# Editing a minibinder against a bacterial RNA polymerase sigma subunit

The binder covers a largely helical surface of a bacterial RNA polymerase sigma subunit. Exposed tyrosines lie toward one end, leucines and valines run through the middle, and charged side chains border them. The binder, a 75-residue miniprotein, meets this surface mainly with its first two helices.

Target sequence: MGKVSSHFDDETLVIACQTGDREAMETLVKKHQRSVYSLLYQLAPDWSDTSDLAQEVFIRVYKGIHSLRNPKTFRSWLNQIVVNLFYDELRKRPRRLPTISIDAPIESENGESDLVREIPDPSLKPDERSLVQELDQLVKKAMAQLPEQFRTAIVLRELQGLSYEEIAVAINCELGTVKSRIARARGRLQEVLSPYLDRKSTEKKAVNDSNGN

Starting binder: MSPTFQLIVMVRYIAKVLRVVKRWSPSKIIRKYLKKLYRIAKALKEKDGGDEDVEELLEELEEYLEELEEDEDDD

All structures and effects on binding described here come from prediction, not laboratory tests. Each mutant is built on and compared with the template, the best design so far. Edited positions always belong to the binder, and the residues they touch belong to the target.

## p.Met1Gln/p.Val9Trp/p.Tyr33Val

Problem: Met1 rests against target Gln33, Arg34 and Tyr37, Val9 against Tyr37 and Tyr41, and binder Tyr33 against Leu131 and Leu135. How does this mutant stack up against the template?

Solution: It falls behind in predicted binding, so the starting design remains the template. Gln1 only grazes Tyr37, Trp9 trades the tyrosines for Ser38, and Val33 hardly reaches Leu135. Lost hydrophobic contact in both regions may explain the drop.

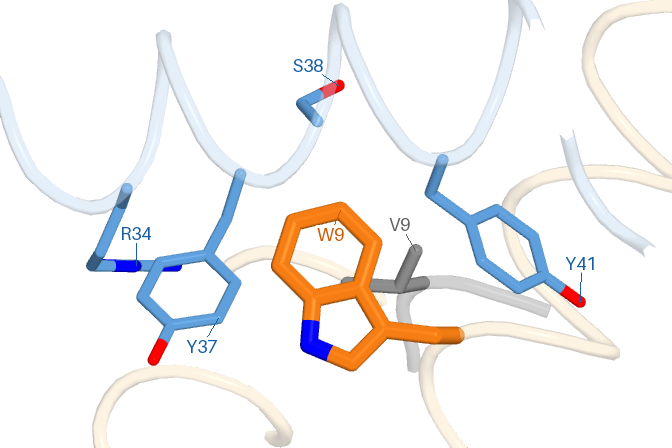
The p.Val9Trp edit near target Tyr37, Ser38 and Tyr41, with the old side chain gray, the new one orange and target residues blue. Each close-up shows one of several predicted models, with close polar atoms joined by dashes; the text counts only contacts that most of the models share.

## p.Ile14Gln/p.Lys16Arg/p.Asp53Met

Problem: Ile14 touches target Leu135 and Asp136, Lys16 hydrogen-bonds to the Leu159 backbone, and Asp53 forms a salt bridge with Arg34. How does this mutant fare?

Solution: About equally, by prediction, and the template stays. Gln14 keeps Leu135 and hydrogen-bonds to the Val132 backbone, perhaps offsetting the cost of its polarity. Arg16 preserves lysine's bond, while Met53 touches Arg34 without the charge pairing.

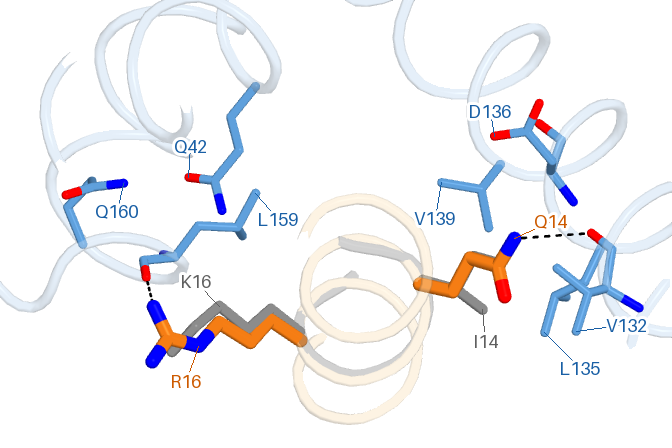
Edits p.Ile14Gln/p.Lys16Arg with target Val132, Leu135 and Leu159.

## p.Tyr13Met/p.Val17Pro/p.Lys32Glu

Problem: In the first helix, Tyr13 nestles among target Tyr41, Gln42, Pro45, Val139 and Leu159, and Val17 meets Val139 and Met143. Lys32 has no regular partner. Can I order this mutant without worrying about losing binding?

Solution: No, predicted binding drops sharply, and the binder cannot be placed reliably. Proline lacks the backbone hydrogen a helix needs, and methionine gives up a broad ring. Either could be responsible, as could the charge reversal.

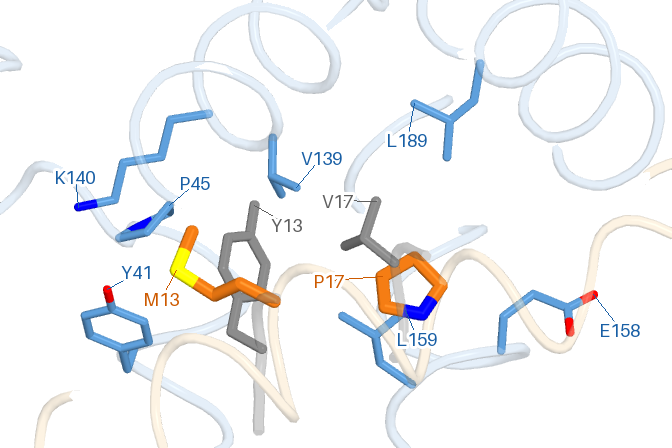
Edits p.Tyr13Met/p.Val17Pro laid onto the template's pose, near target Tyr41, Val139 and Leu159.

## p.Pro3Val/p.Val20Arg/p.Lys32Met

Problem: Pro3 lies against target Pro120 and Val20 against Glu158, while Lys32 makes no lasting contact. With these edits, is binding predicted to drop?

Solution: Yes, steeply. The binder repositions, with Val3 brushing Ile106 and Met32 meeting Leu124. Arg20 lands against target Arg186, so repulsion between positive charges is a plausible contributor.

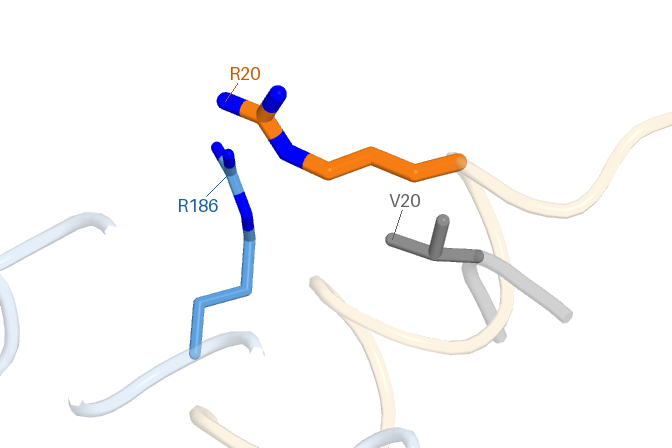
The p.Val20Arg edit beside target Arg186, with the old binder laid onto the new pose.

## p.Arg12Lys/p.Ser27Asp/p.Ile30Thr

Problem: Arg12 skims target Ser38, Ser27 has no regular partner, and Ile30 leans on Leu197. Do these edits affect binding?

Solution: They seem to: predicted binding weakens. Lys12 holds no contact, Asp27 puts a negative charge near Asp198, and the smaller, polar Thr30 scarcely reaches Leu197. Repulsion and thinner packing may both count.

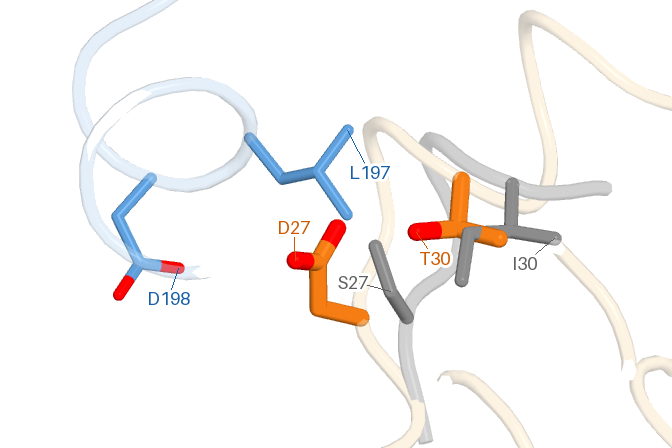
Edits p.Ser27Asp/p.Ile30Thr with target Leu197 and Asp198.

## p.Val17Gln/p.Leu18Ile/p.Val20Thr

Problem: Val17 sits against target Val139 and Met143, and Val20 against Glu158. Leu18 has no settled contact. Where does this mutant stand relative to the template?

Solution: Far behind in predicted binding, with no trustworthy placement. Two valines become polar, and glutamine probably suits the greasy surroundings of position 17 poorly, though no edit is tested alone.

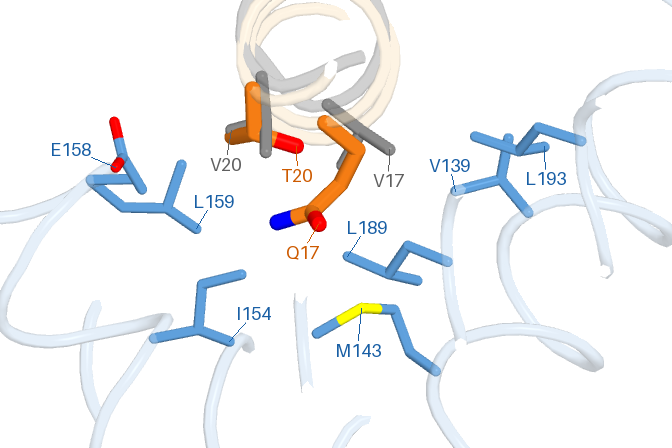
Edits p.Val17Gln/p.Val20Thr near target Val139, Met143 and Glu158.

## p.Met1His/p.Val9Arg/p.Ile14Val

Problem: Met1 spans target Gln33, Arg34 and Tyr37, Val9 meets Tyr37 and Tyr41, and Ile14 meets Leu135 and Asp136. How does this mutant fare?

Solution: Worse, the model predicts. His1 retains only Tyr37, Arg9 keeps both tyrosines, and Val14 adds Val139. As in the first mutant, position 1 loses reach and position 9 grows bulkier, so either may matter.

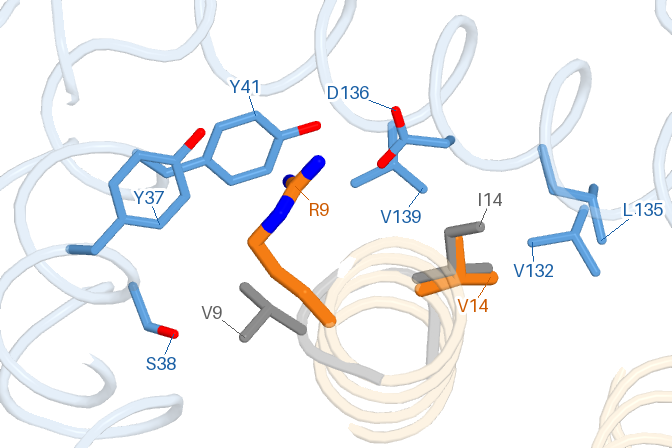
Edits p.Val9Arg/p.Ile14Val with target Tyr37, Tyr41, Leu135 and Val139.

## p.Phe5Met/p.Gln6Tyr/p.Leu44Ile

Problem: Phe5 covers target Arg34 and Tyr37, Gln6 touches Pro120, and Leu44 grazes Asp121. Can I order this mutant without fear of losing binding?

Solution: Yes, predicted binding holds steady, though the template is unchanged. Met5 keeps only Arg34, and Ile44 loses touch. Tyr6 takes over Tyr37 and hydrogen-bonds to Ser51, possibly compensating for the missing phenylalanine ring.

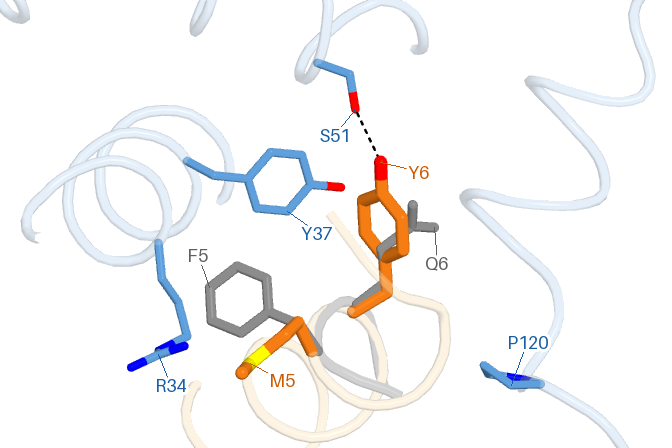
Edits p.Phe5Met/p.Gln6Tyr with target Arg34, Tyr37 and Ser51.

## p.Leu7Ile/p.Ile14Phe/p.Ile40Val

Problem: Leu7 contacts target Asp121 and Leu124, Ile14 contacts Leu135 and Asp136, and Ile40 contacts Glu128. Suppose all three change: is binding predicted to drop?

Solution: No, it is predicted to stay level, and the template stands. Ile7 moves to Val132, Phe14 reaches Leu135, Leu138 and Val139, and Val40 meets Leu131 and Val132. This hydrophobic stretch appears to accept several shapes.

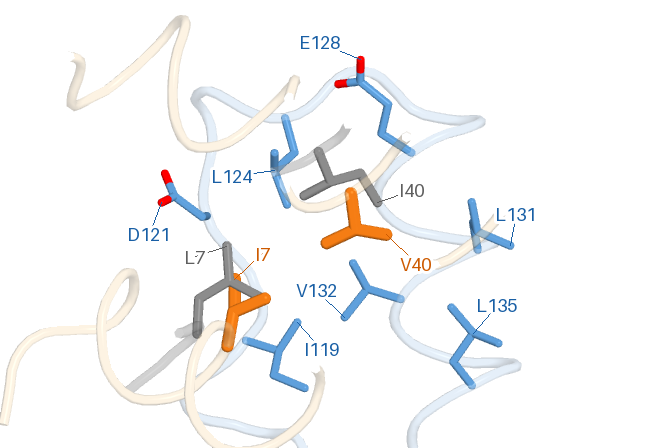
Edits p.Leu7Ile/p.Ile40Val with target Leu124, Leu131 and Val132.

## p.Val21Asn/p.Lys32Asp/p.Leu44His

Problem: Val21 presses on target Leu193, Lys32 has no fixed partner, and Leu44 just reaches Asp121. Does this mutant bind differently?

Solution: Apparently: predicted binding weakens greatly, and no dependable arrangement emerges. Asparagine is a poor partner for leucine and a weak helix former. However, every mutant replacing Lys32 does very badly, so that loss may matter in ways the contacts do not show.

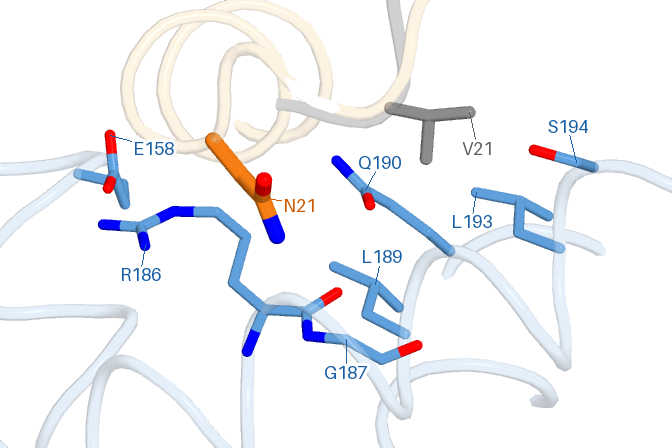
The p.Val21Asn edit laid onto the template's pose, near target Leu189, Gln190 and Leu193.

## p.Pro3Lys/p.Ile14Leu/p.Ser25Val

Problem: Pro3 touches target Pro120, Ile14 touches Leu135 and Asp136, and Ser25, in the loop after the first helix, skims Ser194. How does this mutant stack up?

Solution: It comes out ahead in predicted binding and becomes the template, carrying all three edits forward. Lys3 brushes Glu118, Leu14 adds Val139, and Val25 settles on Leu197. The binder shifts, bringing its Gln6 and Leu7 onto target Leu115. Added hydrophobic contact probably helps, but Val14 and Phe14 also reach Val139 in mutants that do not improve, so that contact is no sufficient explanation.

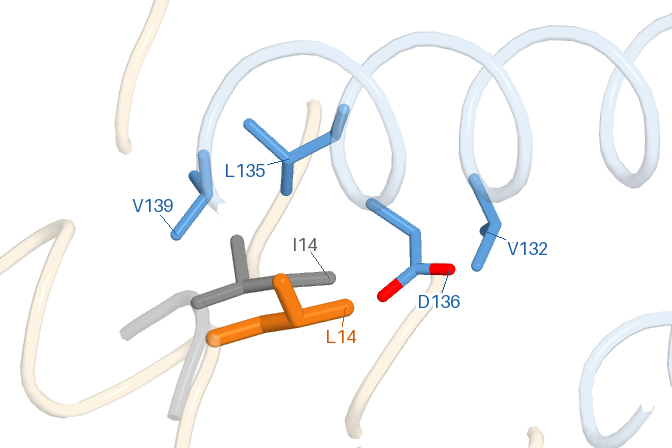
The p.Ile14Leu edit with target Leu135, Asp136 and Val139.

## p.Pro26Ile/p.Leu37Ile/p.Asp74Asn

Problem: Pro26 lightly touches target Asp198, Leu37 lightly touches Val132, and Asp74 has no partner. How does this mutant fare against the new template?

Solution: It is predicted to fare worse. Ile26 and Asn74 hold no contact, Ile37 grazes Leu135, and binder Trp24 loses target Leu189. These small changes explain little, although proline may help shape the turn between helices.

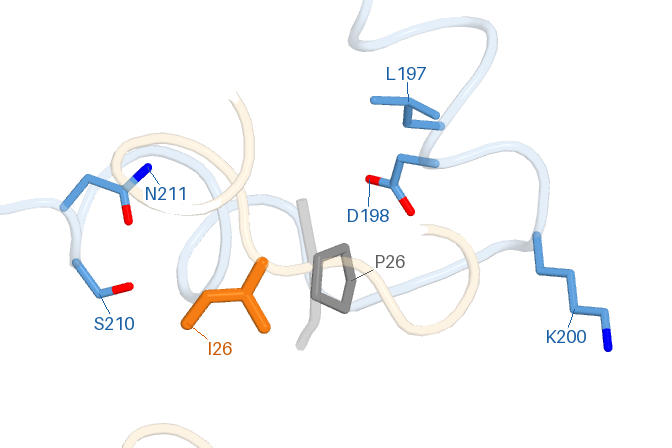
The p.Pro26Ile edit near target Leu197 and Asp198.

## p.Tyr13Phe/p.Lys16Arg/p.Arg39Lys

Problem: Tyr13 sits among target Tyr41, Gln42, Pro45, Val139 and Leu159. Lys16 now only rests on Leu159, and Arg39 touches Leu124 and pairs with Glu128. Is this mutant safe to order without losing binding?

Solution: Yes, binding is predicted to improve, and all three edits enter the template. Phe13 keeps tyrosine's partners and adds Met143, suggesting that this mostly nonpolar pocket has no need for a hydroxyl. Arg16 restores the hydrogen bond to the Leu159 backbone, and Lys39 preserves arginine's contacts. Arg16 also appears in an earlier, level mutant, so its share is uncertain.

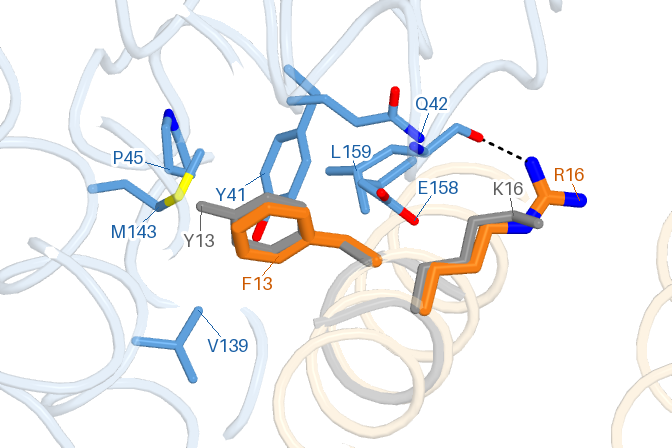
Edits p.Tyr13Phe/p.Lys16Arg with target Tyr41, Met143 and Leu159.

## p.Leu7Gln/p.Lys36Ile/p.Ala43Ile

Problem: Leu7 lies along target Leu115, Glu118 and Ile119, Lys36 forms a salt bridge with Glu128, and Ala43 meets Ser123. If these edits go in, is binding predicted to drop?

Solution: No, it is expected to stay level, and the edits are not kept. Gln7 hydrogen-bonds to the Leu115 backbone, and Ile43 makes only glancing contacts. Ile36 gives up the salt bridge but adds Leu131 and Val132, perhaps an even trade.

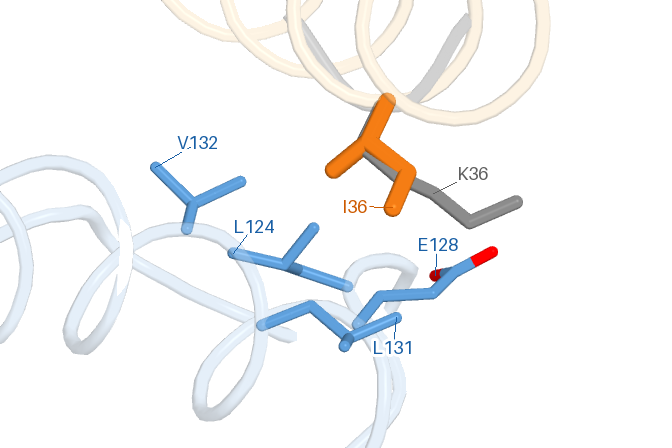
The p.Lys36Ile edit with target Glu128, Leu131 and Val132.

## p.Tyr33Phe/p.Lys39Arg/p.Asp51Ser

Problem: Binder Tyr33 lies against target Leu131, Leu135 and Leu197. Lys39 touches Leu124 and pairs with Glu128, while Asp51 pairs with Arg34. Do these edits affect binding?

Solution: They don't appear to in the prediction, so the template stays. Phe33 keeps the leucines and adds Tyr196, Arg39 retains only the salt bridge, and Ser51 loses contact. Given the earlier drop with Val33, the ring seems more useful than its hydroxyl.

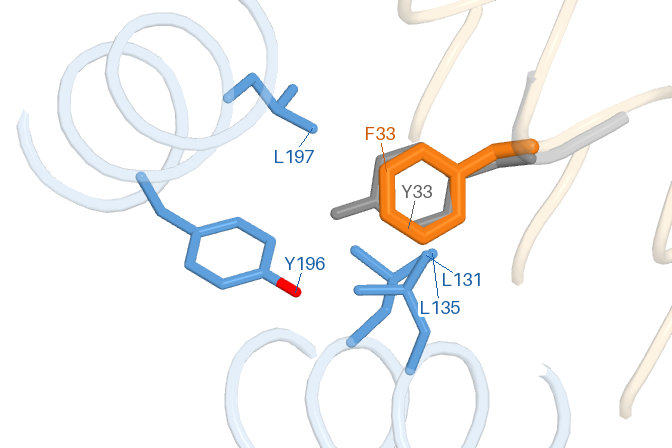
The p.Tyr33Phe edit with target Leu131, Leu135, Tyr196 and Leu197.

## p.Gln6Glu/p.Ile29Ser/p.Asp51Asn

Problem: Gln6 touches target Tyr37 and Leu115 and hydrogen-bonds to Glu112. Ile29 grazes Leu197, and Asp51 pairs with Arg34. How does this mutant compare with the template?

Solution: It is roughly level in predicted binding and is not carried forward. Glu6 keeps Tyr37 and Leu115 but loses Glu112, Ser29 skims Leu197 and Asp198, and Asn51 drops the salt bridge. These polar links at the edge seem dispensable.

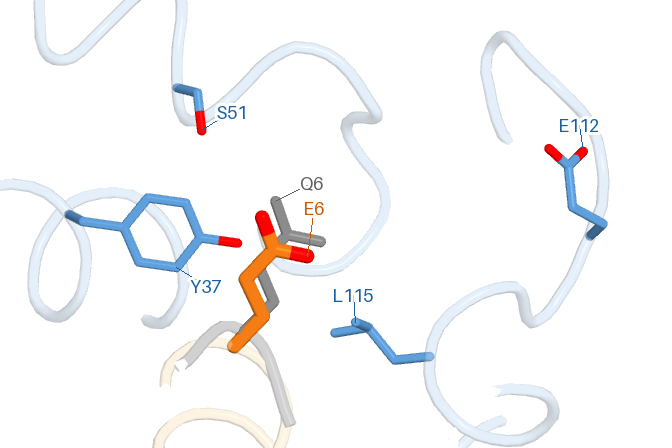
The p.Gln6Glu edit with target Tyr37, Glu112 and Leu115.

## What this target wants from a binder

The best design carries p.Pro3Lys/p.Tyr13Phe/p.Ile14Leu/p.Lys16Arg/p.Ser25Val/p.Arg39Lys. It is predicted to bind better than the start, with a confidently modelled interface.

Final binder: MSKTFQLIVMVRFLARVLRVVKRWVPSKIIRKYLKKLYKIAKALKEKDGGDEDVEELLEELEEYLEELEEDEDDD

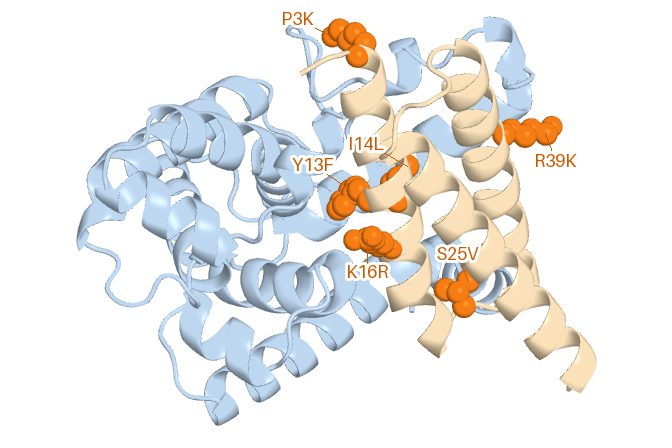
The final complex, with the target pale blue, the binder pale orange and side chains that differ from the start as orange spheres.

Because the edits come in groups, preferences at single positions are inferences. The predictions favor a hydrophobic face along the binder's first helix: an aromatic ring at 13 in the pocket between target Tyr41 and Leu159, and compact nonpolar side chains at 17, 20 and 21. Position 14, against target Leu135, is more tolerant, with leucine in the best design.

At one end, they favor keeping binder Met1 and Val9 against target Tyr37. At the other, binder Trp24 covers target Leu189 and Leu193, and Val25 covers Leu197. The second helix is best served by a ring at 33 over target Leu131 and Leu135. Binder Arg16 bonds to the target's Leu159 backbone, and positive side chains at 36 and 39 complement target Glu128, although individual salt bridges at 36, 51 and 53 seem expendable.

The predictions argue against proline or polar residues in the first helix's 17, 20 and 21 cluster, positive charge at 20 beside target Arg186, and negative charge at 27 beside target Asp198. They also counsel caution in replacing binder Pro26 or Lys32.